The binder covers a patch of the kinesin-like protein KIF1B made of short strands and the loops beside them, where exposed leucines lie between a pair of arginines and a loop with several acidic residues.

Target sequence: GSSGSSGTPHLVNLNEDPLMSECLLYYIKDGITRVGQADAERRQDIVLSGAHIKEEHCIFRSERSNSGEVIVTLEPCERSETYVNGKRVSQPVQLRSGNRIIMGKNHVFRFNHPEQARAEREKTSGPSSG

Starting binder, an 80-residue minibinder: NQLERVEKNIRVLLKYLAEQMSPEFAKVAEEFLKKGNFDINDPLFKRIIELMKEEGAYEDDITLLKFHVKQFKKYKKLLQ

Structure prediction before any mutation:
Amino acid sequence: GSSGSSGTPHLVNLNEDPLMSECLLYYIKDGITRVGQADAERRQDIVLSGAHIKEEHCIFRSERSNSGEVIVTLEPCERSETYVNGKRVSQPVQLRSGNRIIMGKNHVFRFNHPEQARAEREKTSGPSSG
Amino acid sequence: NQLERVEKNIRVLLKYLAEQMSPEFAKVAEEFLKKGNFDINDPLFKRIIELMKEEGAYEDDITLLKFHVKQFKKYKKLLQ
């Protein structure tokens, strides 16, 4: 994928076992992306296995703000073991590029948001060229 | 099919990294991908890792890439 996927927020799957891995990259499209078990009644977009993954574990919500910026929020389902940057989360949290996410005990991801990262880079160096 | 999945992941990772890194990285990564027989001991791969460290790539991306290149040789051997 060239231009179509380069700016879309995504997760890099840091689990190294390809025999057990489903995908290396999971794209977070506009709307809701659901994370959970294969046997959940509601279809899950990202299917993870293991005793510490709830049938419905968490969701990612991607929406454009009034400024046109894509905002991605991680919303843990009740009592799910979901961690962002080493801290357990029980309420929705806005993700930023580079955030490390752990689901259960052993599902590790890094969240990337290329448009956000570029915009943040421009803020730290770009205003001076104005 | 494990080999195909590992190869796909190597190509995805290197393409992803090339979009984030220098033109020099992109050139070395492309040369490595053209060889198609991914090996952890390949001088091109060692150069890829060196460039990632110099340019501040995430450590987890380095670990992930090394893992897949090691697995490629393992699975290729099982299919030969």

In the starting complex, binder helix 1 lies across target L24 and L25, while helix 4 runs from target R100 and R110 to the loop holding target E16 and P18. All structures and effects here come from computational prediction of the interface, and none has been confirmed by experiment. Each mutant is made from and compared with the incumbent, the best design so far.

## Mutant 1: N9E and V12M

With N9E and V12M together in helix 1, predicted affinity is essentially unchanged. Binder N9 rests against target L24, whereas the glutamate finds no lasting partner. The methionine keeps target L24 but loses L25. Binder Y16 trades a hydrogen bond to target R110 for one to H10, and binder Y58 gains one to target S97. Gains may offset losses, and neither substitution is kept.

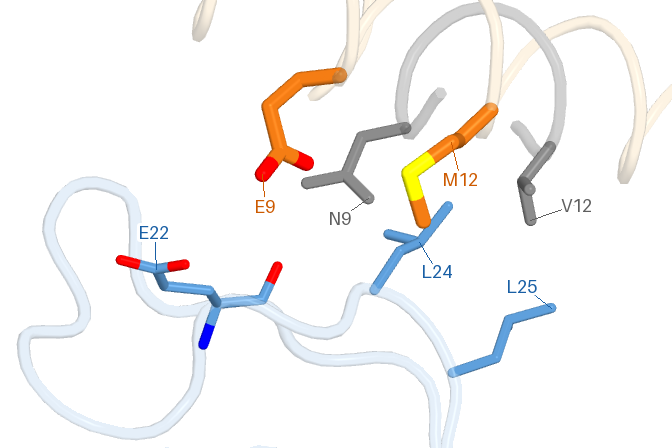
N9E and V12M near target E22, L24 and L25, with old side chains in gray, new ones in orange and target residues in blue. Throughout, dashed lines are the polar contacts of just the one model drawn; the text counts only contacts that most of the models share.

## Mutant 2: L64I

L64I, in helix 4, leaves predicted affinity about level. The leucine touches target L14 and L24, while the β-branched isoleucine reaches only L14. Binder Y16 also loses its hydrogen bond to target R110. These losses appear tolerable, and the starting design remains the incumbent.

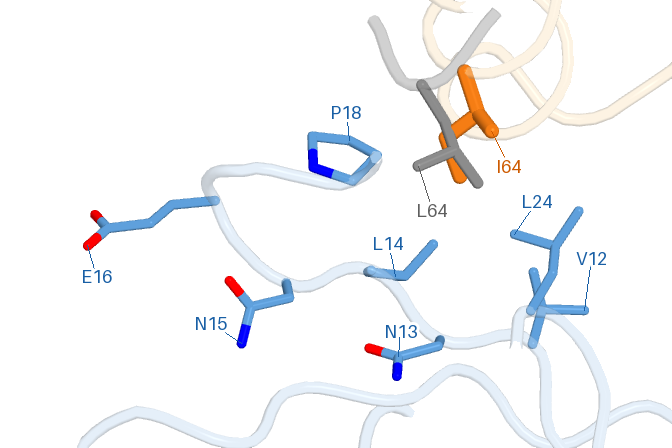
L64I among target L14, E16, P18 and L24.

## Mutant 3: F67P

The helix 4 substitution F67P makes little difference to predicted affinity. The ring lies against target E16 and P18, whereas proline only grazes target L19. The binder shifts, bringing its L64 and H68 onto target P18 and letting its R5 hydrogen-bond to the target L19 backbone. These contacts may compensate for the lost ring and for proline's tendency to distort helices. F67 stays.

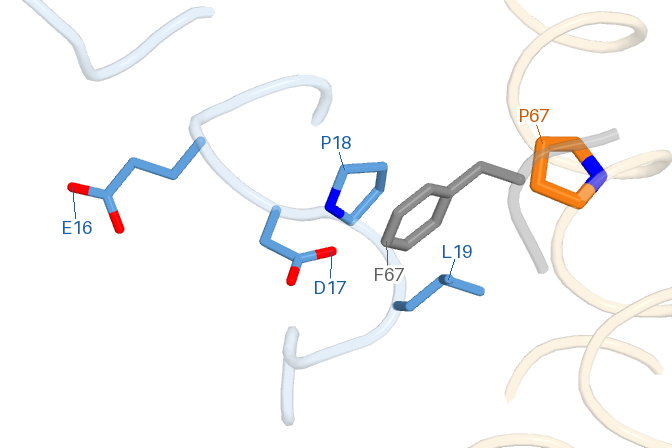
F67P beside target E16, D17, P18 and L19.

## Mutant 4: L64K

Predicted affinity holds steady with L64K. Hydrophobic contact with target L14 and L24 gives way to a hydrogen bond with the backbone of target N13, apparently an even exchange. The incumbent is unchanged.

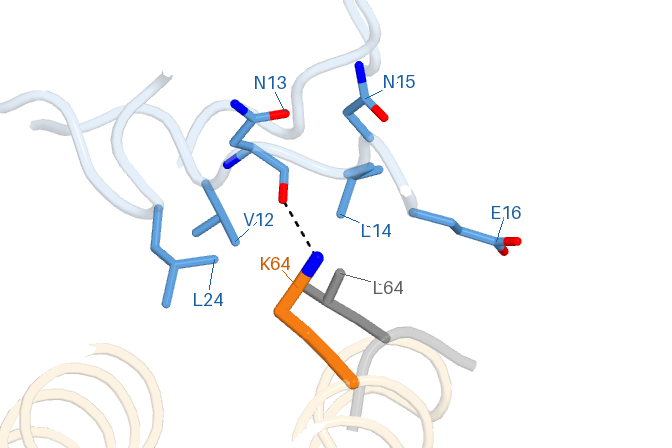
L64K near target N13, L14 and L24.

## Mutant 5: N41D

N41D, in a binder loop, increases predicted affinity. Neither residue has a persistent contact with the target, and the one gain is elsewhere, a hydrogen bond from binder Y16 to target H10. The effect may be indirect, but the contacts do not settle it. This mutant becomes the incumbent.

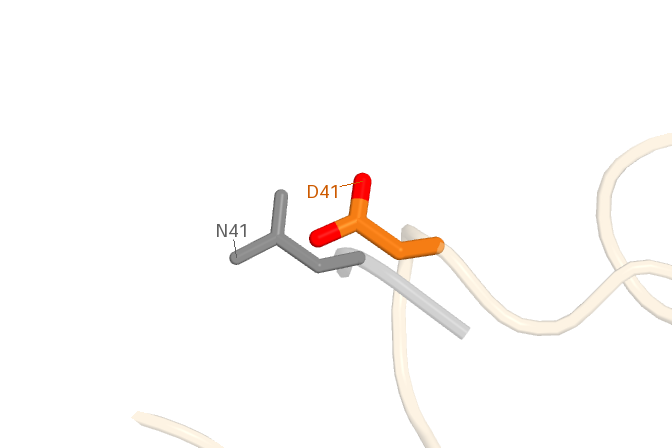
N41D, with no target residue close enough to be drawn.

## Mutant 6: D60E

Predicted affinity decreases with D60E in helix 4. The aspartate sits against target L14 and forms salt bridges with target R100 and R110, while glutamate keeps only R100. Binder Y16 loses its bond to target H10, although binder R5 gains one to the target S21 backbone. Since the charge is the same, the extra methylene probably spoils the fit between the arginines. D60 is retained.

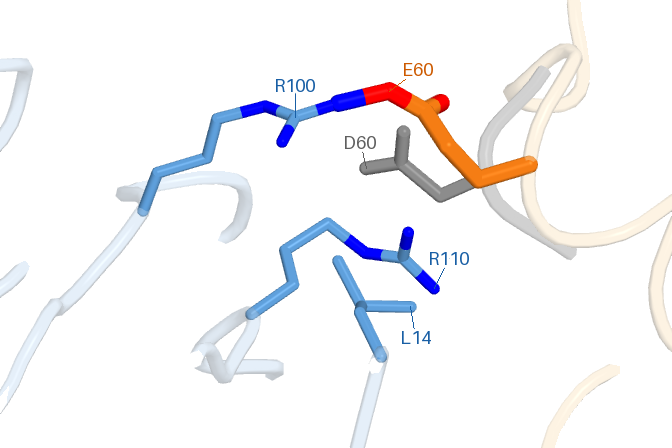
D60E with target L14, R100 and R110.

## Mutant 7: Y16Q and D61H

Combining Y16Q in helix 1 with D61H in helix 4 decreases predicted affinity sharply. In the incumbent, the tyrosine hydrogen-bonds to target H10, R110 and N112 and lies against target H10, V12 and L25, while the aspartate pairs with target R110. The mutant cannot be placed reliably on the target. Losing the ring, the charge or both could be responsible, and the pair is discarded.

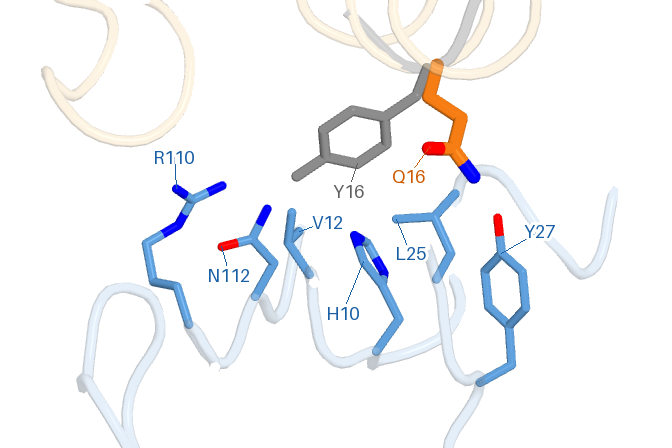
Y16Q, laid onto the earlier design's pose, near target H10, V12, L25, R110 and N112.

## Mutant 8: D61E

D61E alone brings a large decrease in predicted affinity. The aspartate forms a salt bridge with target R110, and with glutamate no dependable binding arrangement emerges. As at binder position 60, side-chain length seems to matter beyond charge. The incumbent stands.

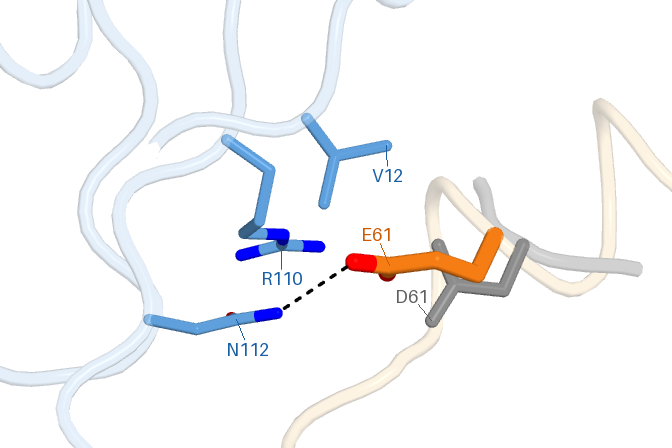
D61E near target V12, R110 and N112.

## Mutant 9: L64Y

With L64Y, predicted affinity falls steeply. In this incumbent the leucine contacts target L24, while the mutant's placement is too uncertain to assign contacts. Isoleucine and lysine are tolerated in the starting design, so the bulky, rigid ring may be the difficulty. L64 stays.

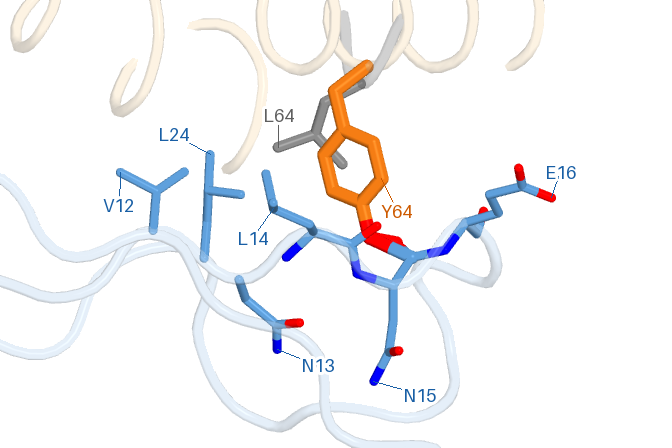
L64Y beside target N13, L14 and L24.

## Mutant 10: Y16R and L64K

Y16R paired with L64K greatly decreases predicted affinity. The pair removes the tyrosine that engages target H10, R110 and N112 and the leucine that meets target L24, and no trustworthy complex results. L64K alone is neutral in the starting design, which suggests Y16R or the combination as the cause, but the arginine is not isolated here. Neither is carried forward.

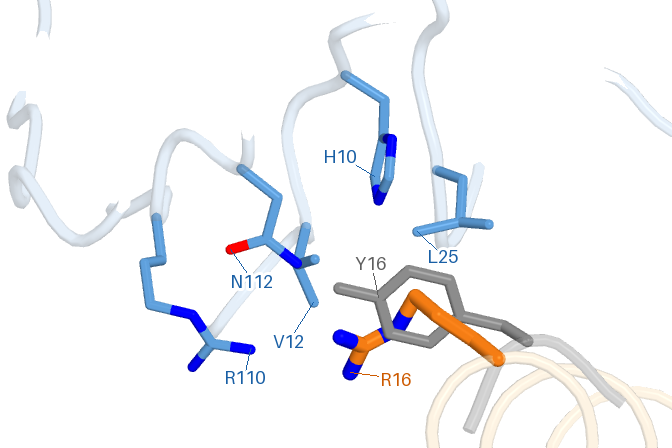
Y16R near target H10, V12, L25, R110 and N112.

## Mutant 11: N9R

N9R increases predicted affinity. Where asparagine touches target L24, arginine extends from helix 1 along target M20 and hydrogen-bonds to the backbone of target E22. A long side chain tipped with hydrogen-bond donors seems well suited to this loop. The gain comes even though binder Y16 and D60 lose their polar links to target R110. R9 joins D41 in the incumbent.

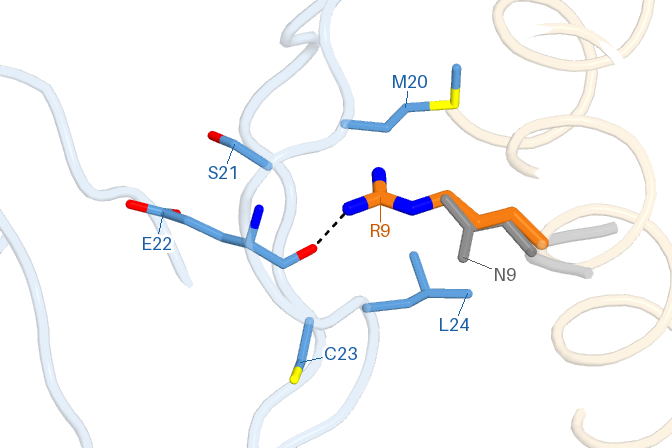
N9R alongside target M20, E22 and L24.

## Mutant 12: R9M

A large decrease in predicted affinity follows R9M. Methionine merely brushes target P18, E22 and L24, without the arginine's packing against target M20 or its backbone hydrogen bond. Length alone appears insufficient, pointing to a role for the guanidinium group. R9 is kept.

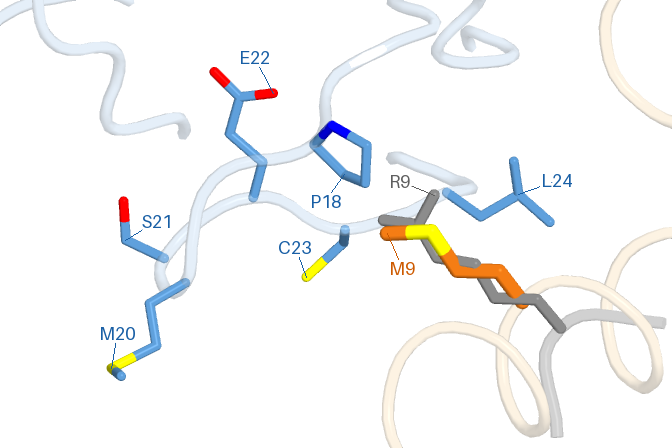
R9M near target P18, M20, E22 and L24.

## Mutant 13: V12F

V12F, in helix 1, decreases predicted affinity. The valine touches target L24, and phenylalanine touches both target L24 and L25, so the contacts do not explain the decrease. The ring may be awkward to accommodate. The binder keeps its valine.

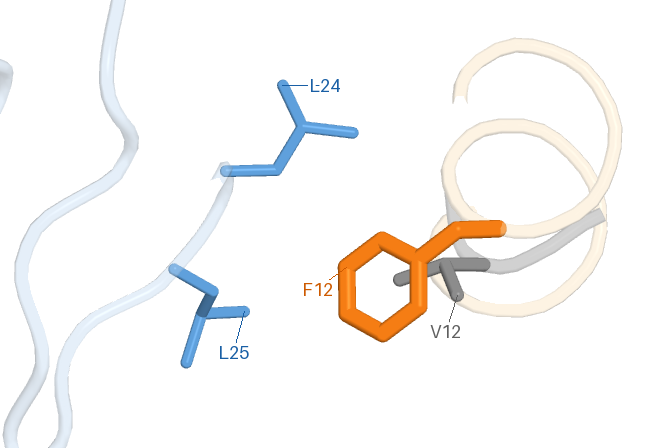
V12F against target L24 and L25.

## Mutant 14: K15E and Y16R

With K15E and Y16R in helix 1, predicted affinity increases. Binder position 15 has no stable target contact before or after. The arginine gives up the tyrosine's hydrogen bonds to target H10 and N112, keeps contact with target L25 and bonds to target Y27. Along the helix, binder Q2 gains contact with target M20, binder E19 with the target G7 backbone and binder Q20 with target P114, while binder R5 loses its bond to target L19.

Y16R also appears in mutant 10, with a different partner and without R9, so its value may depend on context. Neither substitution can take sole credit, and both enter the incumbent.

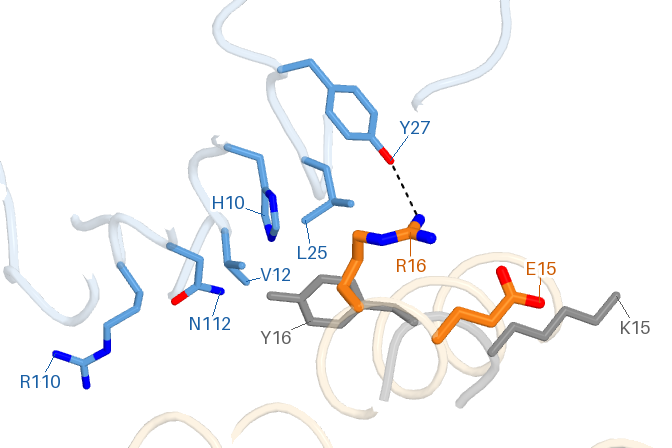
Y16R and K15E with target H10, L25, Y27 and N112.

## Mutant 15: L13I

L13I, in helix 1, sharply decreases predicted affinity. Both isomers contact target L24. Elsewhere, binder Q2 moves from target M20 to L19, and binder E19 loses its bond to target G7. These small changes hardly explain so large a drop, though branching near the backbone may alter how the helix sits. L13 is retained.

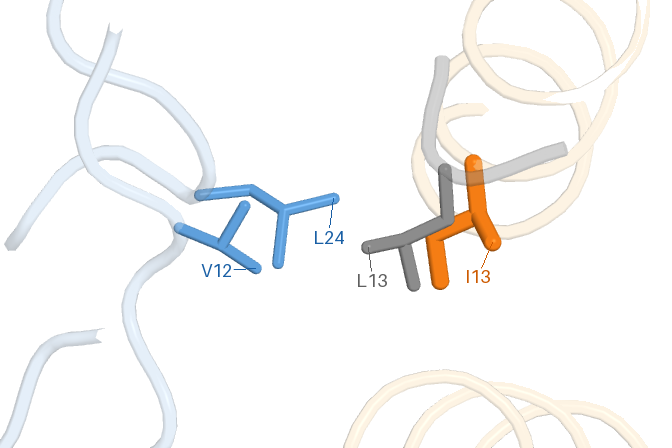
L13I beside target V12 and L24.

## Mutant 16: V6S and T63R

V6S in helix 1 and T63R in helix 4 together increase predicted affinity. Serine contacts target M20 just as valine does. Threonine scarcely reaches target E16, whereas arginine forms a salt bridge with it. Binder Q2 and R9 also gain hydrogen bonds to the backbone of target L19 and M20, respectively, and binder H68 meets target M20, while binder E19 loses contact with target S6 and G7. The salt bridge is a plausible contributor, but its effect cannot be separated from that of V6S here. Both are carried forward.

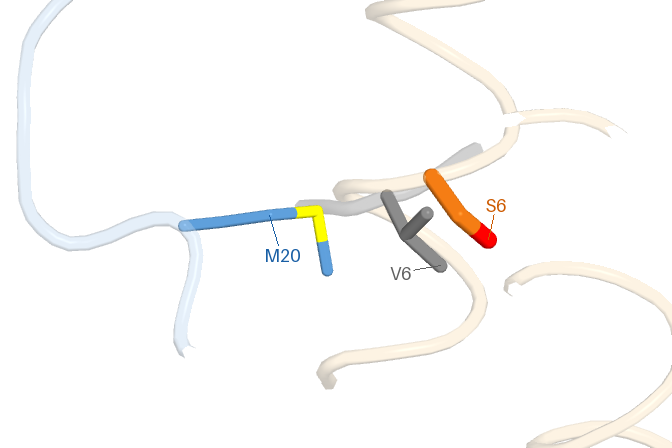
V6S next to target M20.

## Mutant 17: R63I

Predicted affinity decreases greatly with R63I. The salt bridge to target E16 disappears, and isoleucine finds no steady partner. The binder shifts, with its Q2 and R5 losing contacts at target L19 and M20 and its Y58 gaining hydrogen bonds to target S97 and G98. Because binder S6 is still present, this supports a role for the long, positive side chain at position 63. R63 stays.

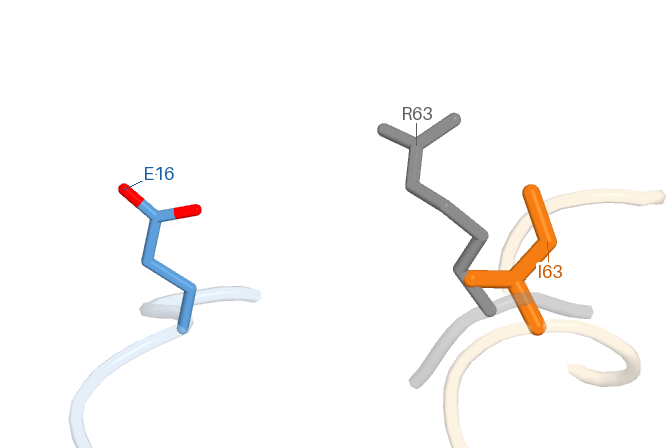
R63I near target E16.

## The resulting design

Mutant 16 is the best design overall. It carries V6S, N9R, K15E, Y16R, N41D and T63R, has a confidently modelled interface, and has far higher predicted affinity than the start.

Final sequence: NQLERSEKRIRVLLERLAEQMSPEFAKVAEEFLKKGNFDIDDPLFKRIIELMKEEGAYEDDIRLLKFHVKQFKKYKKLLQ

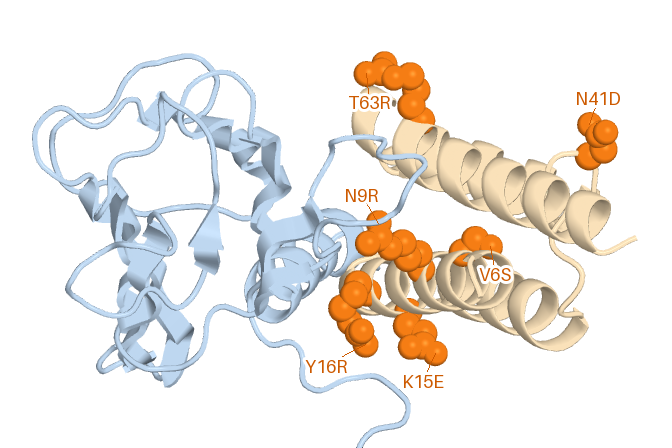
The whole final complex, with the target in pale blue, the binder in pale orange and side chains that differ from the start as orange spheres.

## What this target wants

On helix 4, the predictions favor complementary charges of the appropriate length: short aspartates at binder positions 60 and 61 for target R100 and R110, and arginine at 63 for target E16. Binder positions 64 and 67 are more forgiving, at least in the starting design.

On helix 1, they favor arginine at position 9, bonding to the backbone of target M20 and E22, with valine at 12 and leucine at 13 covering the target's L24 and L25 patch. Arginine at binder position 16, reaching target Y27, is favored in the company of binder E15 and R9. Away from the interface, aspartate at binder position 41 helps for unclear reasons.

The predictions argue against lengthening binder D60 or D61, replacing R9 or R63 with hydrophobic residues, placing aromatic rings at 12 or 64, and putting isoleucine at 13. On this surface, even a substitution that preserves charge or size can cost much of the predicted affinity.